Side-chain replacements in a minibinder against glycine cleavage system H protein

The target was glycine cleavage system H protein.

Target sequence: MNTPSNLKYAKSDEWFDPATGKVGITDFAQSQLSDIVFVEILVEEGEDITAGKPIASVESVKASAEIYAPASGKVSKVNQGVVEKPELINSDPFGEAWLIQLDGGTAGDLMDSSAYEADSASRAH

Starting binder sequence: SRERIERLREELWRRYYAAGSEEEQIRALYDALEELRREIYEYKRAGASEEDIQMLRDILREVLEELRRLLA

A model of the two together, with the target as the first chain:
Amino acid sequence: MNTPSNLKYAKSDEWFDPATGKVGITDFAQSQLSDIVFVEILVEEGEDITAGKPIASVESVKASAEIYAPASGKVSKVNQGVVEKPELINSDPFGEAWLIQLDGGTAGDLMDSSAYEADSASRAH
Amino acid sequence: SRERIERLREELWRRYYAAGSEEEQIRALYDALEELRREIYEYKRAGASEEDIQMLRDILREVLEELRRLLA
């Protein structure tokens, strides 16, 4: 599993980049879901959101997942590219497959990479 | 419109039931998912009602459930 050390992680498998404000789902999450076939973003540019708010819905060949905001802030961008090409979540979850970008993102109680690796390993099946 | 969405649903399932092998059935379901993704995008862009968007999501769910069943 790839767990970049510069990101912060939610227990619900979202990552937050404090340097850029970008948000996505982790390599662990995409591996558990398998092939992603549909992504819908549930928030709009300009919207103020609170950590824990649903921000996206993801469908795979194995399961459905609701994706939650790992931080509070104003949505500055929504990534239409990942909506048009859902498989980017599988191939590049920390790069091209970001979901939204926040201005002034204030992270809640997030894990660093080592804590997340331990937590996700305890959930691996 | 509702009529157009129901016609799409009928056509996607017709293609599935016409497939001659499980491999062809799986391919038809993947193709249906891609088409539904594009339709949902286009309906949203055109300002379609939430009811129409939800009808498309319901069809996507039906197709996805069958794909999941075949891949299980």

All structures and binding outcomes described here came from a model, and none was measured.

Step 1. The binder replacements L33F and R61K made predicted binding much weaker. L33, on helix 2, had rested against target V37, while R61, on helix 3, had formed a salt bridge with target E59 and a hydrogen bond with target S64. The variant had no reliable pose. Phenylalanine may have been too bulky or lysine too short, and the starting design remained the current lead.

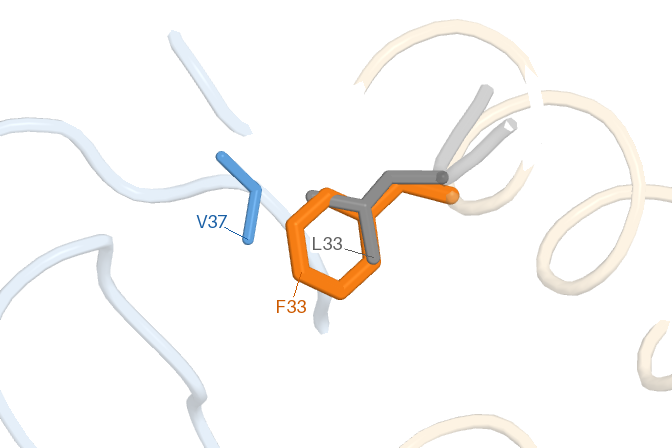
Binder L33F beside target V37, with the old side chain in gray, the new one in orange and target residues in blue. In every panel, a dashed line is a polar contact in that particular model; some don't hold up in repeat predictions, and the text doesn't count them.

Step 2. With E34K and R57K, predicted binding was stronger, and both were carried forward. Position 34, on helix 2, had no lasting target contact either way, and K57, on helix 3, kept the arginine's salt bridge to target E40. Binder R37 moved its hydrogen bond from the backbone of target E84 to that of V37, and binder R68 lost its packing against target K62. Added positive charge may have suited this acidic target, but neither replacement could be credited alone.

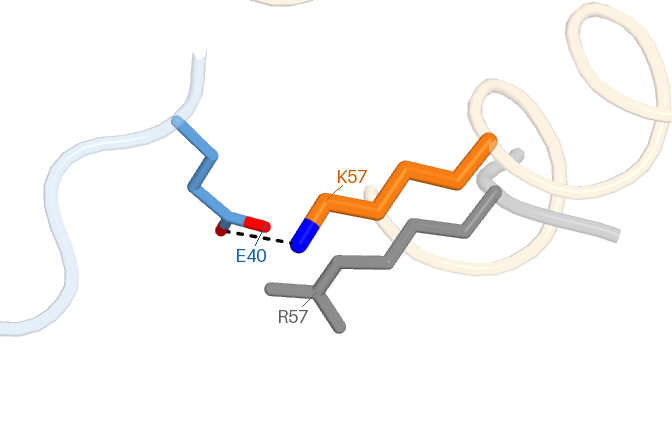
Binder R57K beside target E40.

Step 3. R38K left predicted binding essentially unchanged. Neither side chain at this helix 2 position engaged the target steadily, and the charge stayed the same. The current lead kept R38.

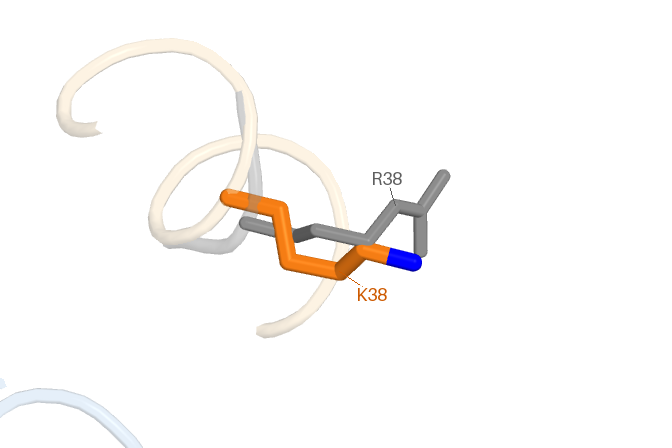
Binder R38K, with no target residue near enough to draw.

Step 4. Together, Y30R and L64F were predicted to weaken binding greatly. Y30, on helix 2, had hydrogen-bonded to target D35 and lain against V61, whereas arginine held no steady contact. On helix 3, L64 had touched target E59, and the larger phenylalanine met D35, V37 and V61 instead.

The pose shifted. Binder Y41 gained contacts with target F38, V39 and V83, but binder L33 left target V37, and binder K57 and R68 lost their salt bridges to target E40 and E59. The new contacts apparently did not make up for the old ones.

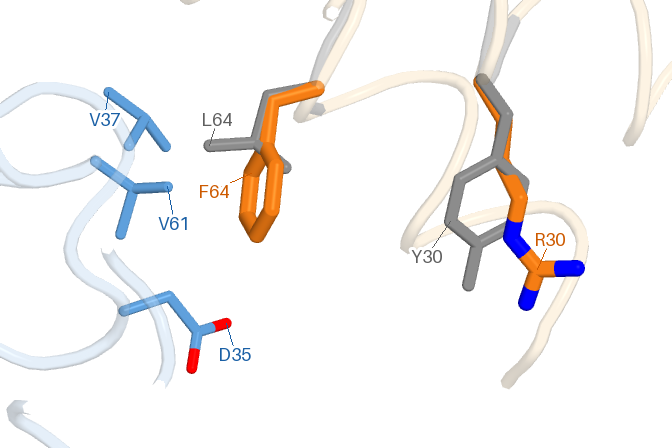
Binder L64F and Y30R near target D35, V37 and V61, with the old binder laid onto the new pose.

Step 5. Predicted binding was much weaker after I40V and K57R. On helix 2, valine still touched target F38, as isoleucine had, and the restored arginine still paired with target E40. These contacts did not explain so large a loss, although the smaller valine may have covered the aromatic ring less well.

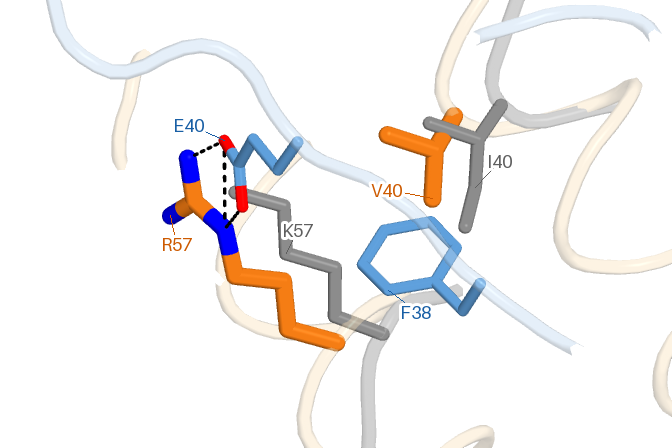
Binder K57R and I40V beside target F38 and E40.

Step 6. R37W was predicted to weaken binding sharply. Binder R37, on helix 2, had lain against target F38 and P86 while donating a hydrogen bond to the backbone of target V37. No dependable pose emerged with tryptophan, whose broad, rigid ring probably could not follow the path of the slender arginine.

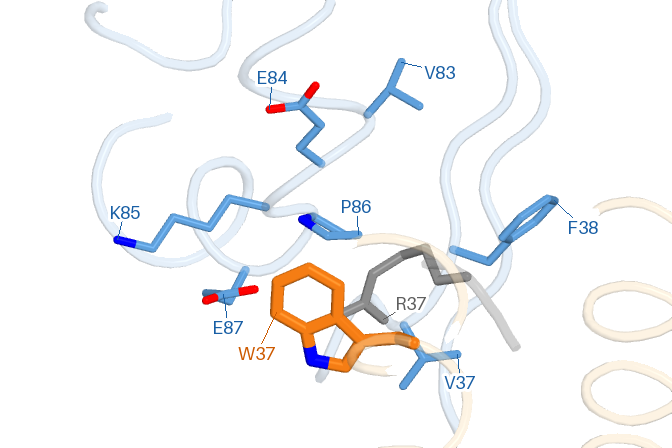
Binder R37W near target V37, F38, V83, E84, K85, P86 and E87.

Step 7. The pair L33N and K44Q gave far weaker predicted binding. Asparagine kept leucine's contact with target V37 and added a hydrogen bond to its backbone. However, K44, on helix 2, had formed a salt bridge with target E40, which the neutral glutamine only grazed. Losing that charge, placing a polar group against valine, or both may have outweighed the new bond.

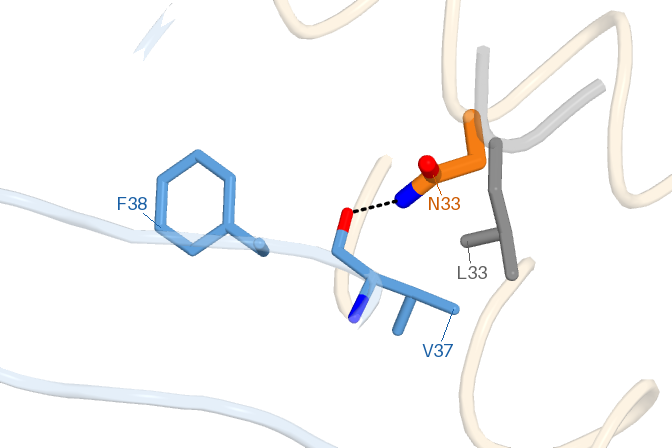
Binder L33N beside target V37 and F38.

Step 8. R68L alone made predicted binding much weaker. From helix 3, R68 had formed a salt bridge with target E59, hydrogen-bonded to S64 and the backbones of S60 and A63, and packed against V61 and A63. The leucine variant could not be placed with confidence. Arginine's charged tip can donate several hydrogen bonds at once, so it probably anchored this target loop in a way leucine could not.

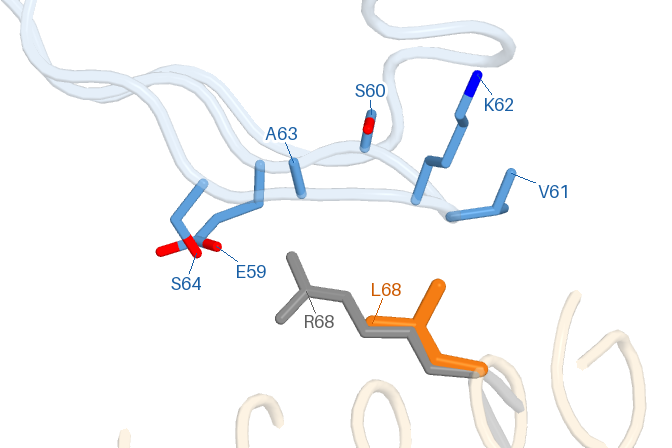
Binder R68L near target E59 through S64, with the variant laid onto the earlier design's pose.

Step 9. Combining K57R with L60Y was predicted to weaken binding substantially. Arginine preserved the salt bridge to target E40. On helix 3, tyrosine retained leucine's packing on target F38 and added a hydrogen bond to the backbone of target V37. The contacts gave no clear reason for the loss, and either replacement could have caused it.

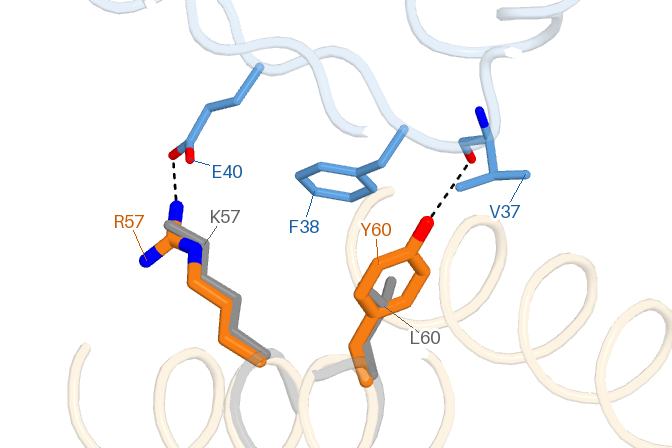
Binder L60Y and K57R near target V37, F38 and E40.

Step 10. With K57Q, predicted binding was far weaker. Lysine had formed a salt bridge with target E40, but glutamine scarcely reached it. As the only replacement, it suggested that position 57 needed a positive charge and that a polar side chain was not enough.

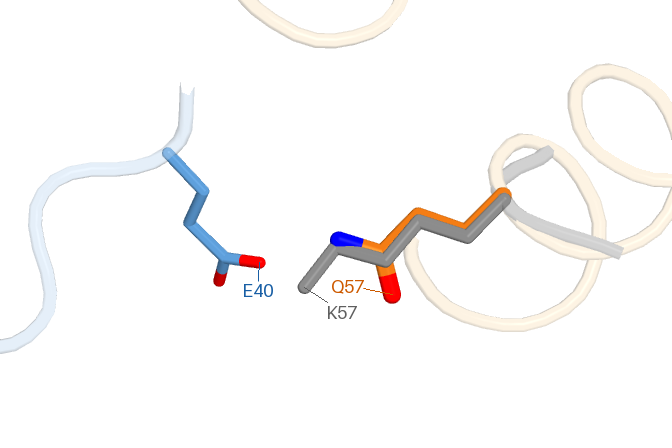
Binder K57Q beside target E40.

Step 11. R61W and R68N left predicted binding much weaker. Both arginines had formed salt bridges with target E59, and R68 had also held the adjoining loop. The variant, which had no reliable pose, offered that glutamate neither positive partner. Asparagine was probably also too short to reproduce the hydrogen bonds of R68.

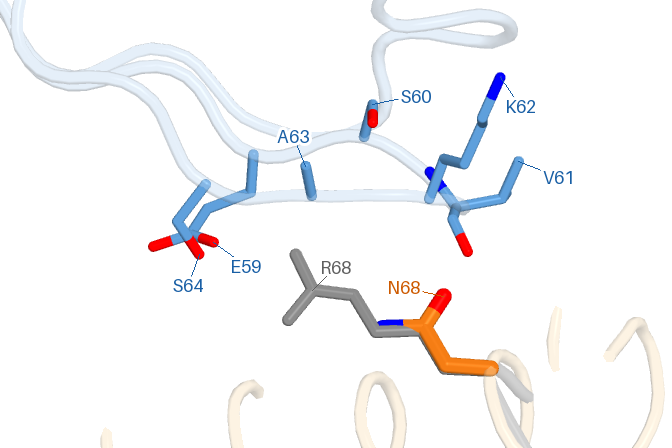
Binder R68N near target E59 through S64, with the variant laid onto the earlier design's pose.

Step 12. I40A was predicted to weaken binding greatly. Isoleucine had packed against target F38, whereas alanine made no lasting contact. The ring appeared to need a sizeable hydrophobic partner here, which was also consistent with the valine variant in step 5.

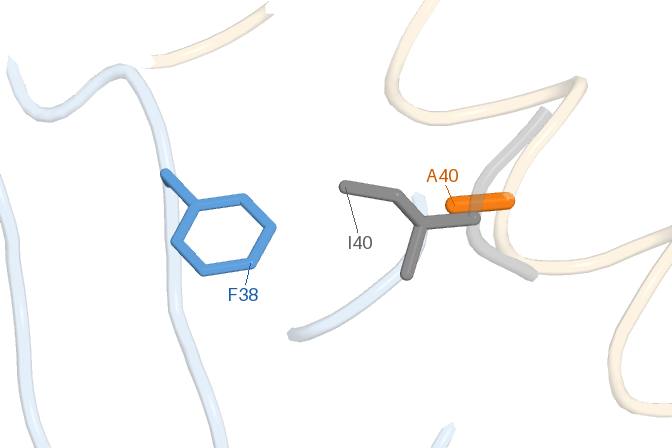
Binder I40A beside target F38.

Step 13. E3R and L12A together were predicted to strengthen binding, and the variant became the current lead. Both positions lay on helix 1 and had no steady target contact before or after, so contacts did not explain the gain. Long-range attraction to the acidic target or altered packing among the binder's helices might have contributed.

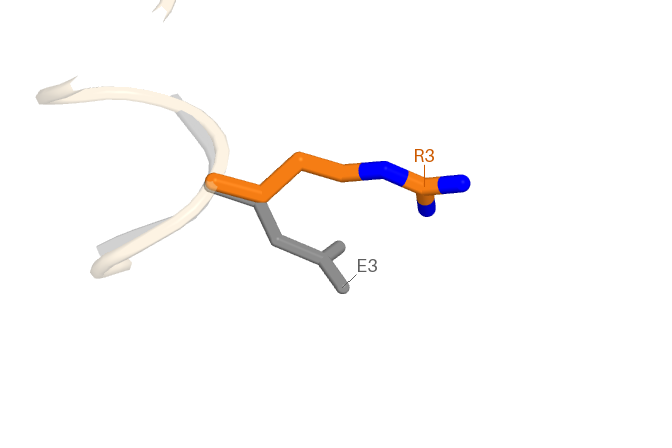
Binder E3R, with no target residue near enough to draw.

Step 14. Predicted binding became much weaker with Y30R and R37Q. R30 formed a salt bridge with target D35 in place of tyrosine's hydrogen bond, but gave up the packing on V61. Q37 stayed against target F38 and P86, with its backbone hydrogen bonding redirected from target V37 to V39 and V83.

Elsewhere, binder I40, L64 and L67 lost their contacts with target F38, V37 and V61, respectively. The new polar bonds seemed a poor exchange for this hydrophobic packing, although the two replacements could not be separated.

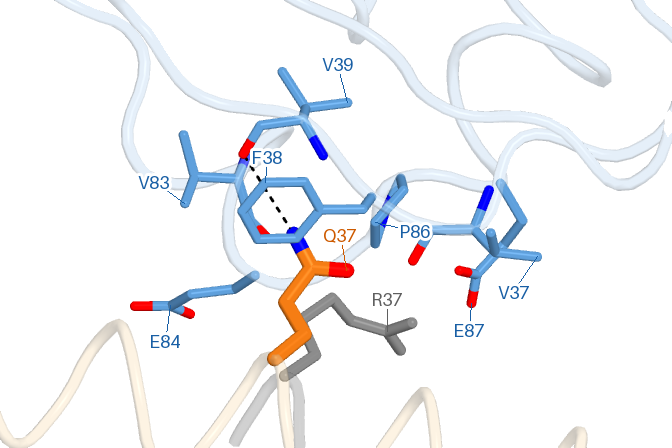
Binder R37Q near target V37, F38, V39, V83, E84, P86 and E87.

Step 15. L60A gave weaker predicted binding. Alanine lost leucine's hold on target F38, probably leaving part of the ring uncovered. Binder R37 gained a salt bridge with target E87, which apparently did not compensate.

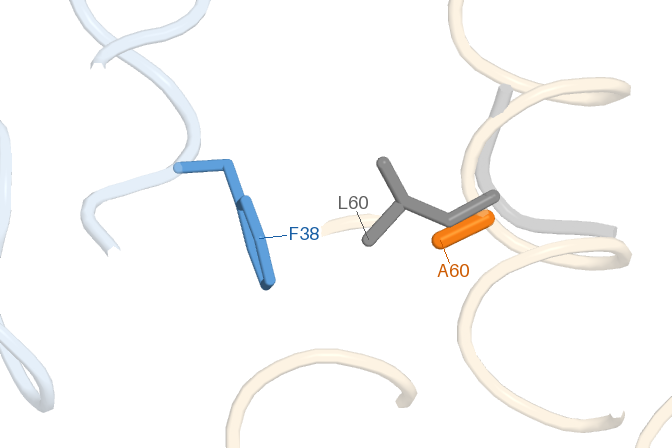
Binder L60A beside target F38.

Step 16. L60F gave stronger predicted binding and was carried forward. Leucine had packed only against target F38, while phenylalanine reached both F38 and V37, probably covering more of this hydrophobic strand. The similar tyrosine in step 9 had fared poorly, but it carried a polar hydroxyl and came with K57R, so that result did not rule out a ring here.

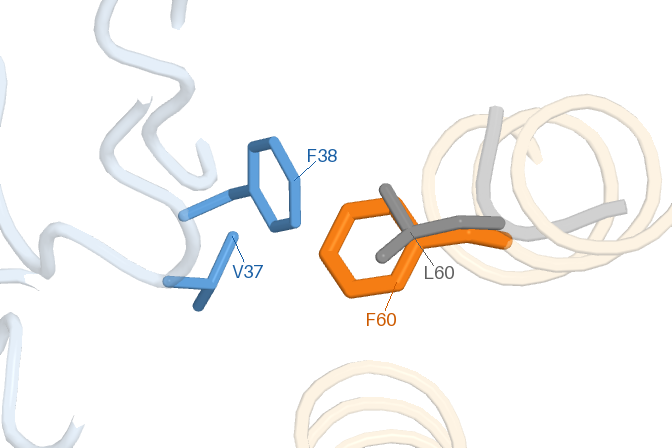
Binder L60F beside target V37 and F38.

Step 17. R37V was predicted to weaken binding. Arginine's hydrogen bond to the backbone of target V37 and its packing on F38 and P86 gave way to glancing contacts with target V37, F38 and V83. Binder I40 also lost touch with target F38. Taken with the tryptophan and glutamine variants, this suggested that the site favored arginine's combination of reach, flexibility and a charged tip.

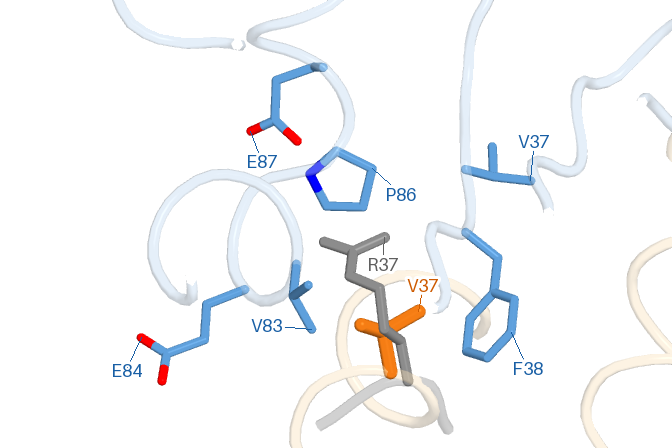
Binder R37V near target V37, F38, V83, E84, P86 and E87.

Step 18. After K44E and R68E, predicted binding was far weaker. The original residues had formed salt bridges with target E40 and E59, respectively, and the variant had no trustworthy pose. Each replacement put a negative charge where it would be expected to repel its former partner, and glutamate could not donate the hydrogen bonds that R68 had made to the loop.

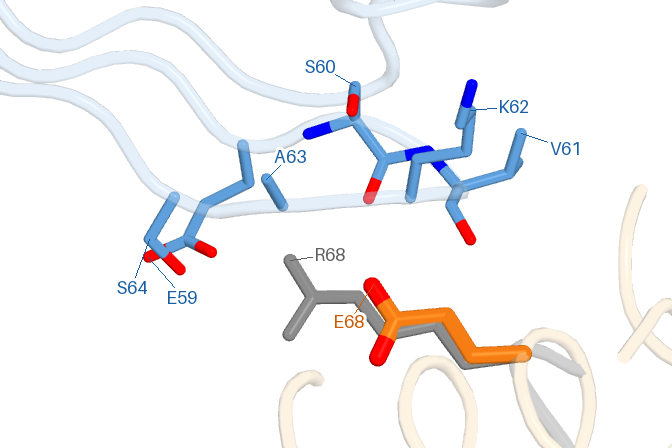
Binder R68E near target E59 through S64, with the variant laid onto the earlier design's pose.

Step 19. K57R with R68Y was predicted to weaken binding severely. K57 had paired with target E40 and R68 with target E59 and its loop, but no reliable pose remained from which to read new contacts. Tyrosine lacked arginine's charge and multiple hydrogen-bond donors, a likely cause given step 8, though K57R may have contributed.

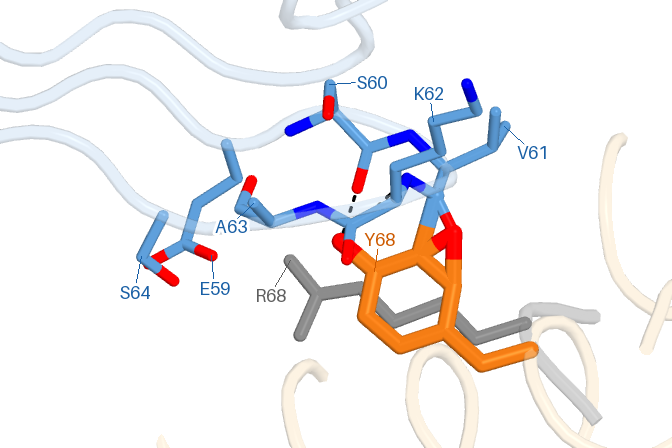
Binder R68Y near target E59 through S64.

The best design overall came from step 16 and carried E3R, L12A, E34K, R57K and L60F. Its predicted binding was much stronger than that of the starting design, and its interface was modelled with confidence.

Final binder sequence: SRRRIERLREEAWRRYYAAGSEEEQIRALYDALKELRREIYEYKRAGASEEDIQMLKDIFREVLEELRRLLA

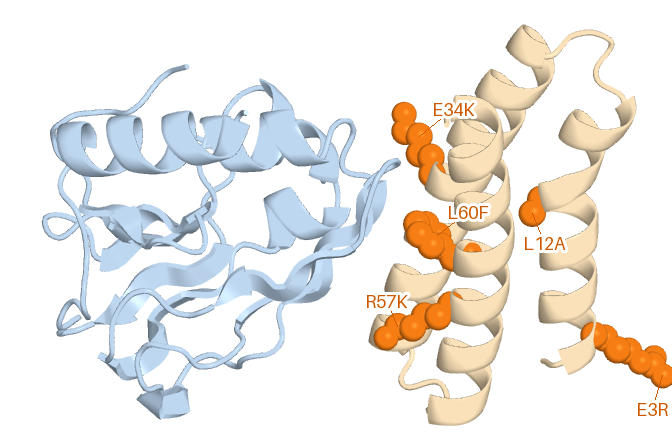
The final complex, with the target in pale blue, the binder in pale orange and side chains that differ from the start as orange spheres.

The predictions favored a binder whose helices 2 and 3 covered the target's hydrophobic residues. At target V37 and F38, this meant isoleucine at binder position 40 and phenylalanine at 60, supported by L33 and L64. Binder R37 added packing on target F38 and P86 and a hydrogen bond to the V37 backbone. Binder Y30, L67 and L71 covered target V61, while the binder's Y30 and Y41 hydrogen-bonded to target D35 and E84, respectively.

Around that surface, the predictions favored positive side chains facing the target's glutamates: binder K44 and K57 at E40, and binder R61 and R68 at E59. R68 also tied down the target's S60 to S64 stretch, and every variant without it lacked a reliable pose. The evidence was firmest for positions 37, 40, 57, 60 and 68, each of which was replaced on its own.

The predictions argued against shrinking the side chains on target F38, replacing binder R37 or R68, and neutralizing or reversing the charges facing target E40 and E59. Variants that gained a hydrogen bond or salt bridge while giving up packing or an existing charge pair also had weaker predicted binding.